User: The target is a STAS/SEC14 domain-containing protein from Hymenobacter: MQPVPTADFLQLIHRPELQMLIARWMRQTTAEEMRAGYQHLLRTALEHNCRLWLVDARRRDHSNKEGTPWMIETFFPQVAQRMGPSVYMAYLFAPAHLRDIEADAAVPTLHFFDDRPYHLQRFLEERTAMEWLAACRLQLAQVPQPGPAQR

The starting minibinder is: SLPEEIARQAEQLREKLREHGTPSPKRLRLKQPFVALLRRDVAGDPRAREPLRRLEAVVEEMARALQ

Predicted structure:
């Protein structure tokens, strides 16, 4: 499929000095727009090898319930498959949106994510989300990489 | 507000501990530096002191449980 233009509903900003990709959803989307936006986000993250994501969803709501199965069954597994472990996603929600998500039994709790190769946390304040991502960046710097073969 | 979000984070983490027990060591390692950075960020806000203490106490309880 050809890349769908996403600029109307998803603003992507790469902050290389922070090793962060900032994804701001500008409005609520259709299911097709959501999938295209997340596909664009993943392509951009792969291009820059960026493992720290701020996903600003404060302008969205929980009205599009079909998005959750796609994220769980398709998108997050693709992140794990294509980028490997240690992708950190800080999600920003408006208070009403977060309450609706947490009340929806079909949405996995944060405990579900404890066993995934990626990390996800939910926030109401951008400043707190950014501090969490800074802590995650420190963890990335401390992960030993396999050494090259001797010589 | 930032004090309210810190209080929310503390309450969520305490509820998780009650329902599911201590998270993996990997997840706890993220919480410790996060709390340290929050302390720095809120040093001049007296409304954040009690919420931050509560969050710190939960993280310390989790760390002790993993020893």
């Amino acid at each position: 499929m050809q890349p769908v233009p996403t600029a109307d509903f998803l603003q992507l900003i790469h902050r290389p000095e922070l090793q962060m990709l900032i994804a701001r959803w500008m409005r609520q989307t259709t299911a097709e727009e959501m999938r295209a936006g997340y596909q664009h986000l993943l392509r951009t993250a792969l291009e820059h090898n960026c493992r720290l994501w701020l996903v600003d969803a404060r302008r969205r709501d929980h009205s599009n319930k079909e998005g959750t199965p796609w994220m769980i069954e398709t998108f997050f597994p693709q992140v794990a498959q294509r980028m490997g472990p240690s992708v950190y996603m800080a999600y920003l929600f408006a208070p009403a949106h977060l309450r609706d998500i947490e009340a929806d039994a079909a949405v996995p709790t944060l405990h579900f994510f404890d066993d995934r190769p990626y990390h996800l946390q939910r926030f109401l304040e951008e400043r707190t989300a950014m501090e969490w991502l800074a802590a995650c960046r420190l963890q990335l710097a401390q992960v030993p990489q396999p050494g090259p073969a001797q010589r | 507000s930032l004090p309210e979000e810190i209080a929310r984070q503390a309450e969520q983490l305490r509820e998780k501990l009650r329902e599911h027990g201590t998270p993996s060591p990997k997840r706890l390692r993220l919480k410790q530096p996060f709390v340290a950075l929050l302390r720095r960020d809120v040093a001049g806000d007296p409304r954040a002191r009690e919420p931050l203490r509560r969050l710190e106490a939960v993280v310390e309880e989790m760390a002790r449980a993993l020893q």

How does it sit?

Reply: All structures and binding effects here are computed from modelled interfaces, not measured. Two binder helices meet the target. On the first, Glu5 lies against target Phe123 and Leu124, while Arg8 and Lys16 form salt bridges with target Glu102 and Asp114. On the second, Arg27 hydrogen-bonds to the target backbone around Asp114, and Leu30, Phe34 and Leu37 cover a surface including target Tyr88, Trp132 and Ala135. Further along, Arg40 and Asp41 pair with target Glu131 and Arg127.

User: Is S1H with Q9D bad news for binding?

Reply: Yes, the prediction is bad news. The binder's terminal Ser1 makes a backbone hydrogen bond to target Glu125, and Gln9 grazes target Arg122 and Phe123. The variant has no reliable pose, leaving the cause unclear.

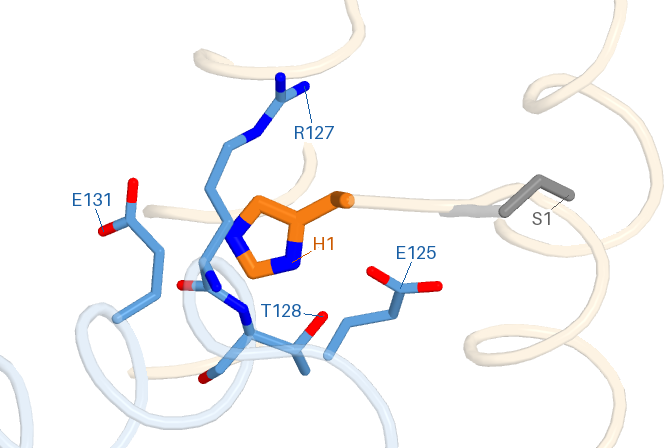
S1H overlaid on the earlier pose near target Glu125, with the old side chain gray, the new one orange and target residues blue. In every panel, a dashed line is a polar contact in that particular model; the text counts only contacts that most of the models share.

User: Is the P23R, L37E variant a stronger or weaker candidate?

Reply: Weaker, by prediction. Binder Pro23 only brushes target Asp114, while Leu37 rests on target Ala134 and Ala135. Glutamate may suit that nonpolar patch poorly, but the mutations come together and the new placement is uncertain.

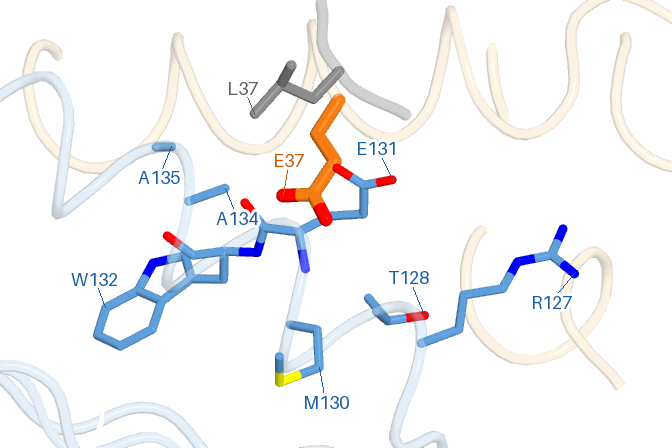
L37E overlaid on the earlier pose near target Glu131, Ala134 and Ala135.

User: Does L30M with L38F disrupt association?

Reply: Yes, association is predicted to suffer. Binder Leu30 nestles among target Tyr88, His119, Cys136 and Gln139, while Leu38 hardly reaches target Thr128. Both replacements remain hydrophobic, so shape may matter, though no dependable pose shows how.

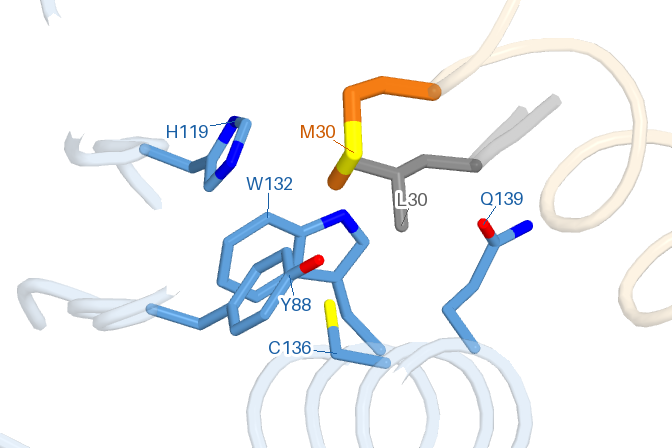
L30M beside target Tyr88, His119 and Trp132.

User: With R27M and L38Q, does the binder become less sticky?

Reply: Yes, less sticky in the model. Binder Arg27 hydrogen-bonds to the backbone of target Phe113, Asp114 and Tyr118 and forms a salt bridge with Asp114. Methionine cannot supply that network, a plausible cause, although Leu38 also changes and the pose is unresolved.

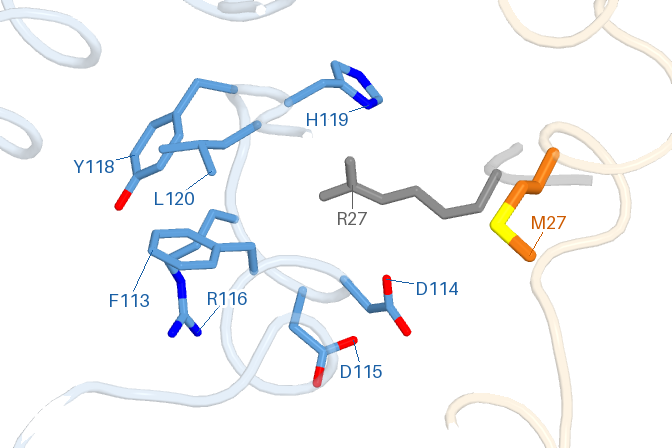
R27M overlaid on the earlier pose near target Phe113, Asp114 and Tyr118.

User: Does R8K with Q9N make a better or worse binder?

Reply: A worse one, as computed. Binder Arg8 lies on target Leu98 and Leu124 and pairs with Glu102, while Gln9 is marginal. Both replacements keep similar chemistry with less reach, which may matter, but no trustworthy pose emerges.

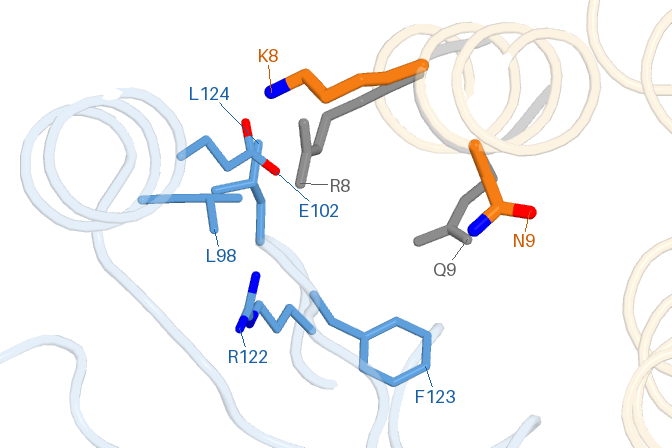
R8K and Q9N overlaid on the earlier pose near target Leu98, Glu102 and Arg122.

User: Is K16Y bad news for binding?

Reply: No, it is very good news, with a large predicted gain. Binder Lys16 offers a salt bridge to target Asp114. Tyrosine hydrogen-bonds to that aspartate and also lies against target Leu110 and His111, so the ring probably helps by covering more surface while keeping a polar link. Elsewhere, binder Glu5 gains a salt bridge with target Arg122. This variant becomes the current lead.

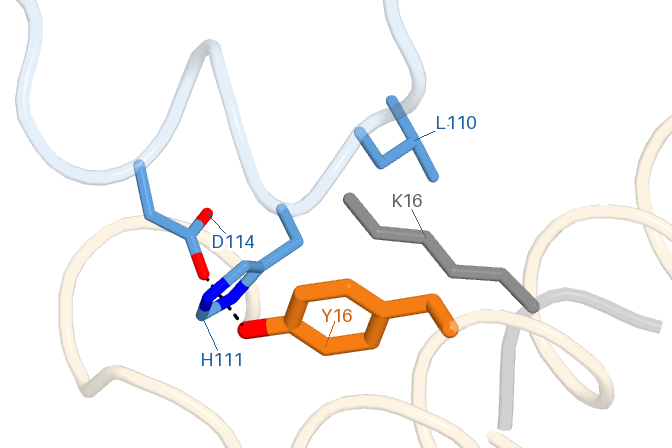
K16Y beside target Leu110, His111 and Asp114.

User: Would adding R8Y give a stronger or weaker candidate?

Reply: Weaker, the model suggests. Binder Arg8 pairs with target Glu102 but sits near the positive Arg122. Tyrosine touches both without a charge, and losing the attraction apparently outweighs relieving the repulsion.

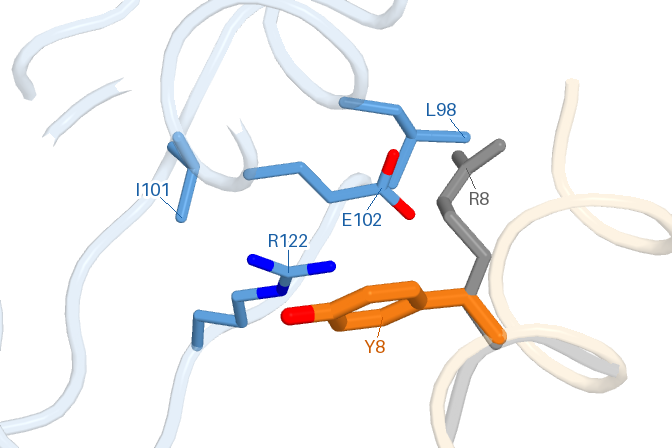
R8Y beside target Glu102 and Arg122.

User: Does E5D with D41A disrupt association?

Reply: Yes, severe disruption is predicted. In the current lead, binder Glu5 pairs with target Arg122, while Asp41 pairs with target Arg127 and hydrogen-bonds to Thr128. One acid is shortened and the other removed, and the binder finds no convincing position.

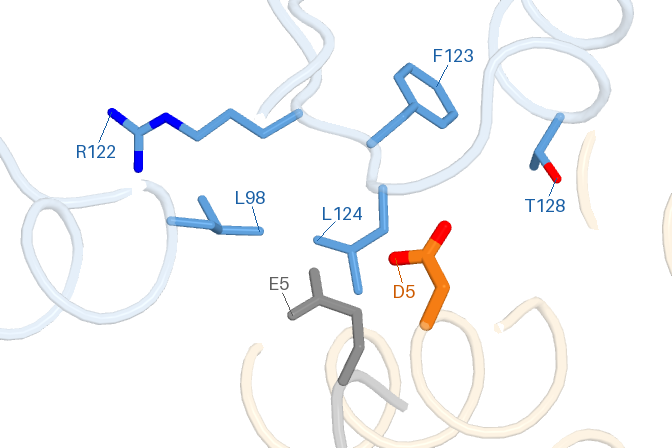
E5D near target Leu98, Arg122 and Leu124.

User: With D41A alone, does the binder become less sticky?

Reply: Yes, far less sticky by prediction, again without a settled pose. Alanine can form neither the salt bridge to target Arg127 nor the hydrogen bond to Thr128, suggesting that this polar attachment matters. D41A could therefore account for the previous result by itself.

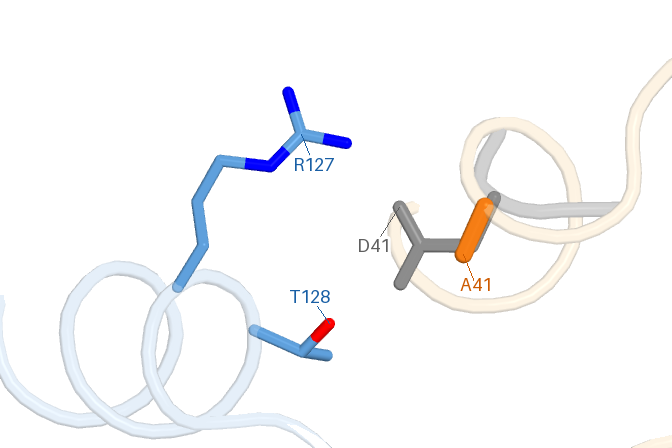
D41A overlaid on the earlier pose near target Arg127 and Thr128.

User: Does L2I make a better or worse binder?

Reply: A much worse one, as modelled. Leu2, in the binder's opening loop, skims target Leu124. Isoleucine rests on both Leu124 and Glu125, and binder Gln9 gains hydrogen bonds, so the contacts do not explain the drop.

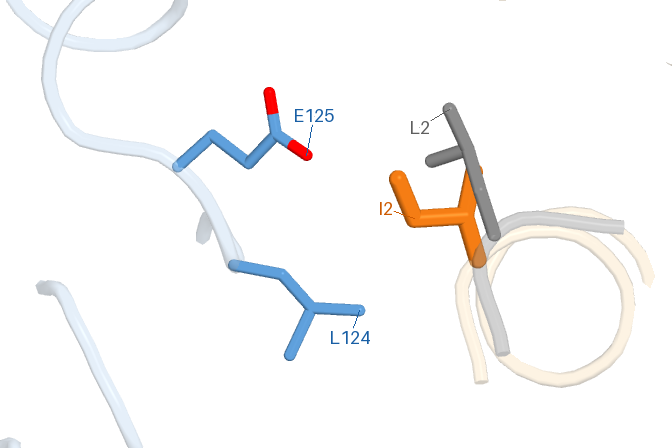
L2I beside target Leu124 and Glu125.

User: Is H20Y bad news for binding?

Reply: Neither good nor bad, according to the prediction. Binder His20 leans on target His111 and hydrogen-bonds to it. Tyrosine keeps only the packing, with small gains elsewhere, so that bond seems dispensable. The current lead keeps histidine.

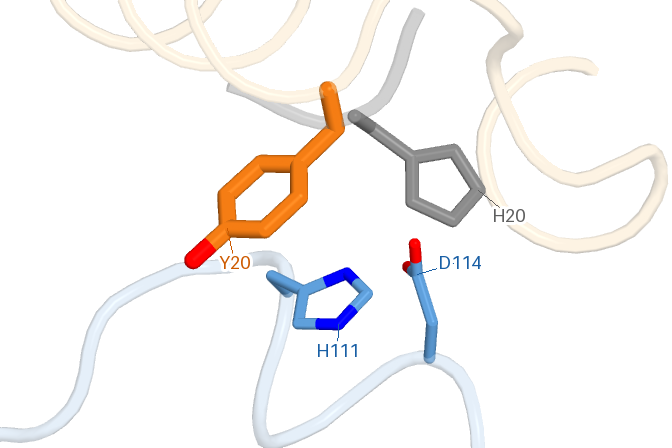
H20Y near target His111 and Asp114.

User: Is the E11R, P33I variant a stronger or weaker candidate?

Reply: Stronger, the calculations suggest. Binder Glu11 has no lasting target contact, whereas arginine forms a salt bridge with target Glu102. Binder Pro33 rests on target Trp132, and isoleucine instead meets Ala135 and may suit the helix better. Either could help, and both join the current lead.

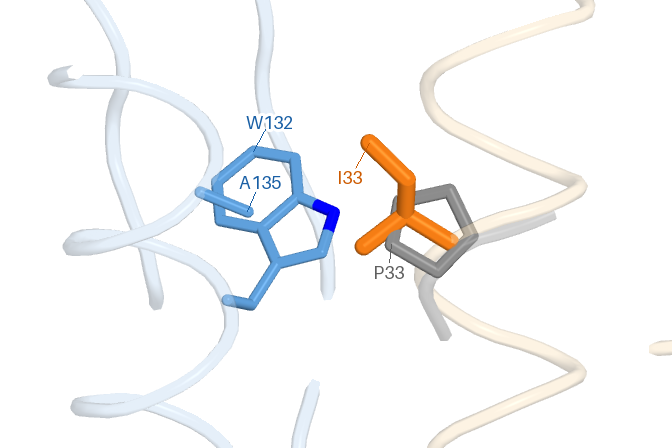
P33I beside target Trp132 and Ala135.

User: Does L2I with L38I disrupt association?

Reply: Yes, heavily so in the prediction. Binder Leu2 now rests on target Leu124, while Leu38 makes no consistent contact. The variant cannot be placed reliably, but the drop is in line with the earlier L2I result.

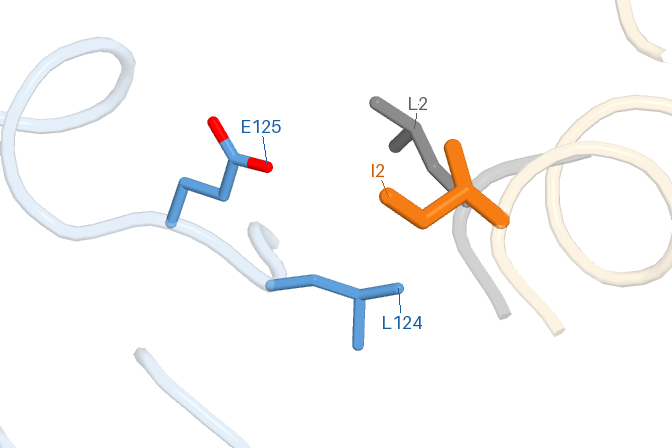
L2I overlaid on the earlier pose near target Leu124 and Glu125.

User: With L38I alone, does the binder become less sticky?

Reply: Yes, it is expected to be less sticky. Neither side chain steadily touches the target, yet binder Glu5 loses its salt bridge with target Arg122, and binder Lys26 lets go of target Tyr88. The effect is presumably indirect, perhaps because isoleucine branches close to the backbone and unsettles the helix.

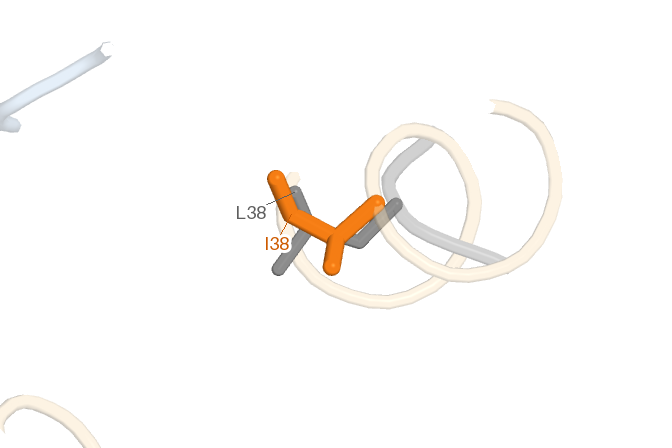
L38I, with no target residue close enough to be drawn.

User: Does L2I with E5D make a better or worse binder?

Reply: A far worse one, by prediction. Binder Ile2 still meets target Leu124. Asp5 keeps the salt bridge to target Arg122, but loses glutamate's packing on Leu98 and Leu124 and sits near the negative Glu102. That looks unfavorable, though L2I may explain the drop alone.

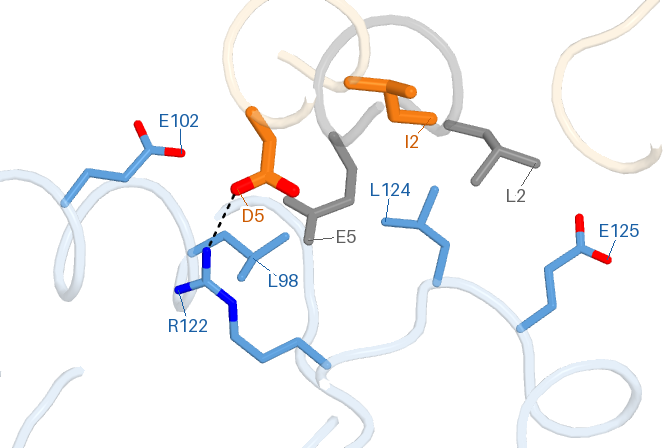
E5D and L2I near target Glu102, Arg122 and Leu124.

User: Is E5D with L38I bad news for binding?

Reply: Yes, the prediction is very bad news, with no credible pose. The drop looks larger than with L38I alone, suggesting that binder position 5 needs glutamate's length to pack on target Leu98 and Leu124. E5D is never tested by itself, however.

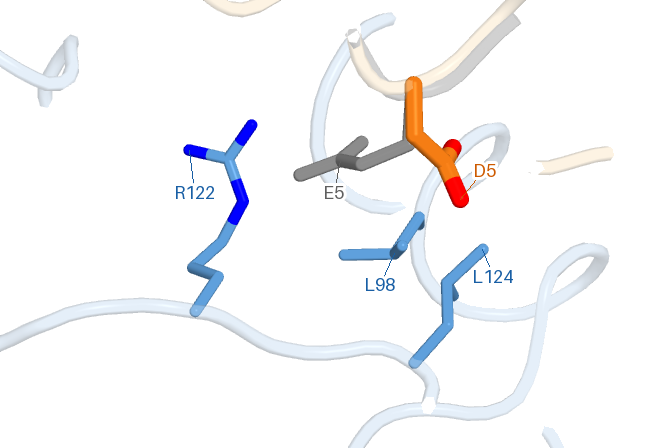
E5D overlaid on the earlier pose near target Leu98, Arg122 and Leu124.

User: Is the L2N, Q12R variant a stronger or weaker candidate?

Reply: Stronger, as computed. Binder Asn2 keeps the contact with target Leu124. Binder Gln12 hydrogen-bonds to target Arg122, whereas arginine reaches the backbone of target Pro108 and lies along Leu110. That reach may offset the nearby positive Arg122 and the salt bridges lost by binder Arg27 and Asp41. Both mutations enter the current lead, their shares unknown.

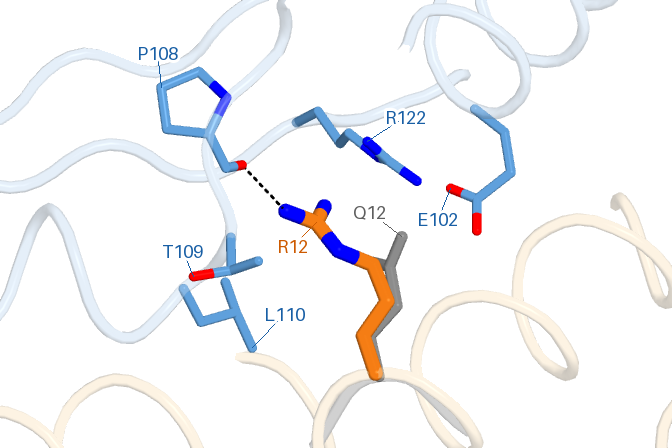
Q12R near target Pro108, Leu110 and Arg122.

User: Does L13V with L30T disrupt association?

Reply: Yes, the predicted disruption is large. Binder Leu13 touches target Leu110, and Leu30 fits against target Tyr88, His119 and Trp132. Both replacements are shorter and threonine is more polar, so poorer hydrophobic packing is plausible, though the pose is uncertain.

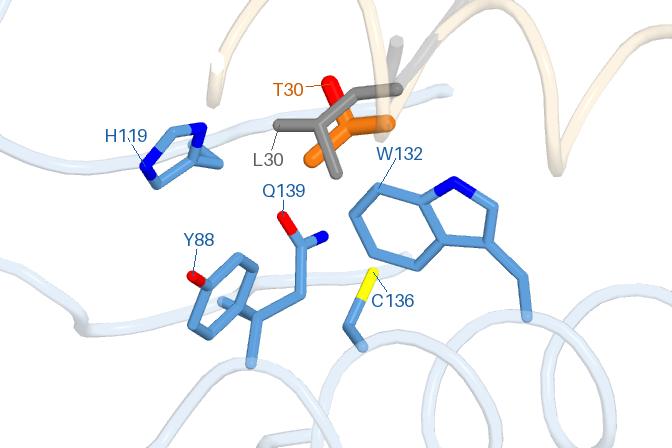
L30T near target Tyr88, His119 and Trp132.

User: With E4Q and R12Q, does the binder become less sticky?

Reply: Yes, much less sticky in the model. Binder position 4 loses only a glancing contact with target Arg99. Gln12 regains its hydrogen bond to target Arg122 but gives up Pro108 and Leu110, and binder Tyr16 also leaves Leu110. This supports arginine at position 12, though E4Q may contribute.

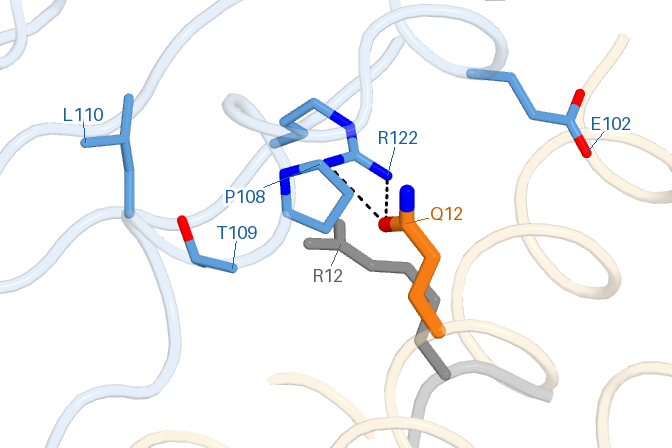
R12Q near target Pro108, Leu110 and Arg122.

User: Which design comes out best overall?

Reply: The current lead, carrying L2N, E11R, Q12R, K16Y and P33I. It has a confidently modelled interface and is predicted to bind far better than the start.

Its sequence is: SNPEEIARQARRLREYLREHGTPSPKRLRLKQIFVALLRRDVAGDPRAREPLRRLEAVVEEMARALQ

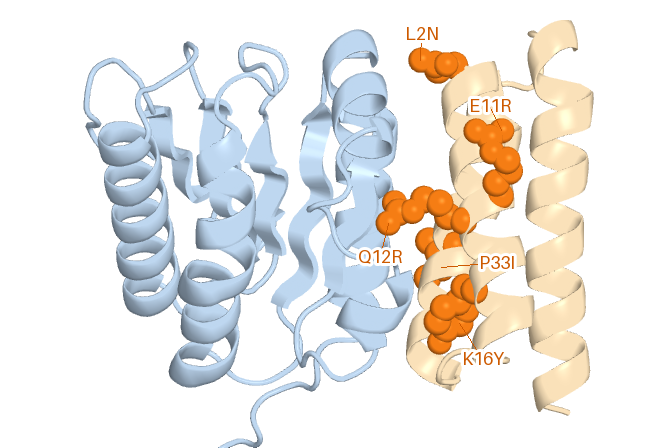
The final complex, with the target pale blue, the binder pale orange and side chains that differ from the start as orange spheres.

User: What does this target want from a binder?

Reply: On the binder's first helix, the predictions favor covering target Leu110 and its neighbors. The clearest case is Tyr16, a ring that also hydrogen-bonds to target Asp114, supported by a long Arg12 and a hydrophobic Leu13. They also favor a long acid at position 5 for target Arg122 and arginine at 8 near target Glu102, while position 20 accepts histidine or tyrosine.

On the second helix, they favor Arg27 for bonding to the target backbone, and hydrophobic Leu30, Ile33, Phe34 and Leu37 across the surface around target Trp132. Position 41 appears to need a polar side chain, with aspartate bonding to target Thr128. Much of this rests on paired mutations or modelled contacts alone.

The predictions argue most directly against alanine at 41, tyrosine at 8, and isoleucine at 2 or 38, and more tentatively against shortening 5, 12, 13 or 30 or placing an acid at 37. Even conservative swaps at the edge of this interface can carry a predicted cost.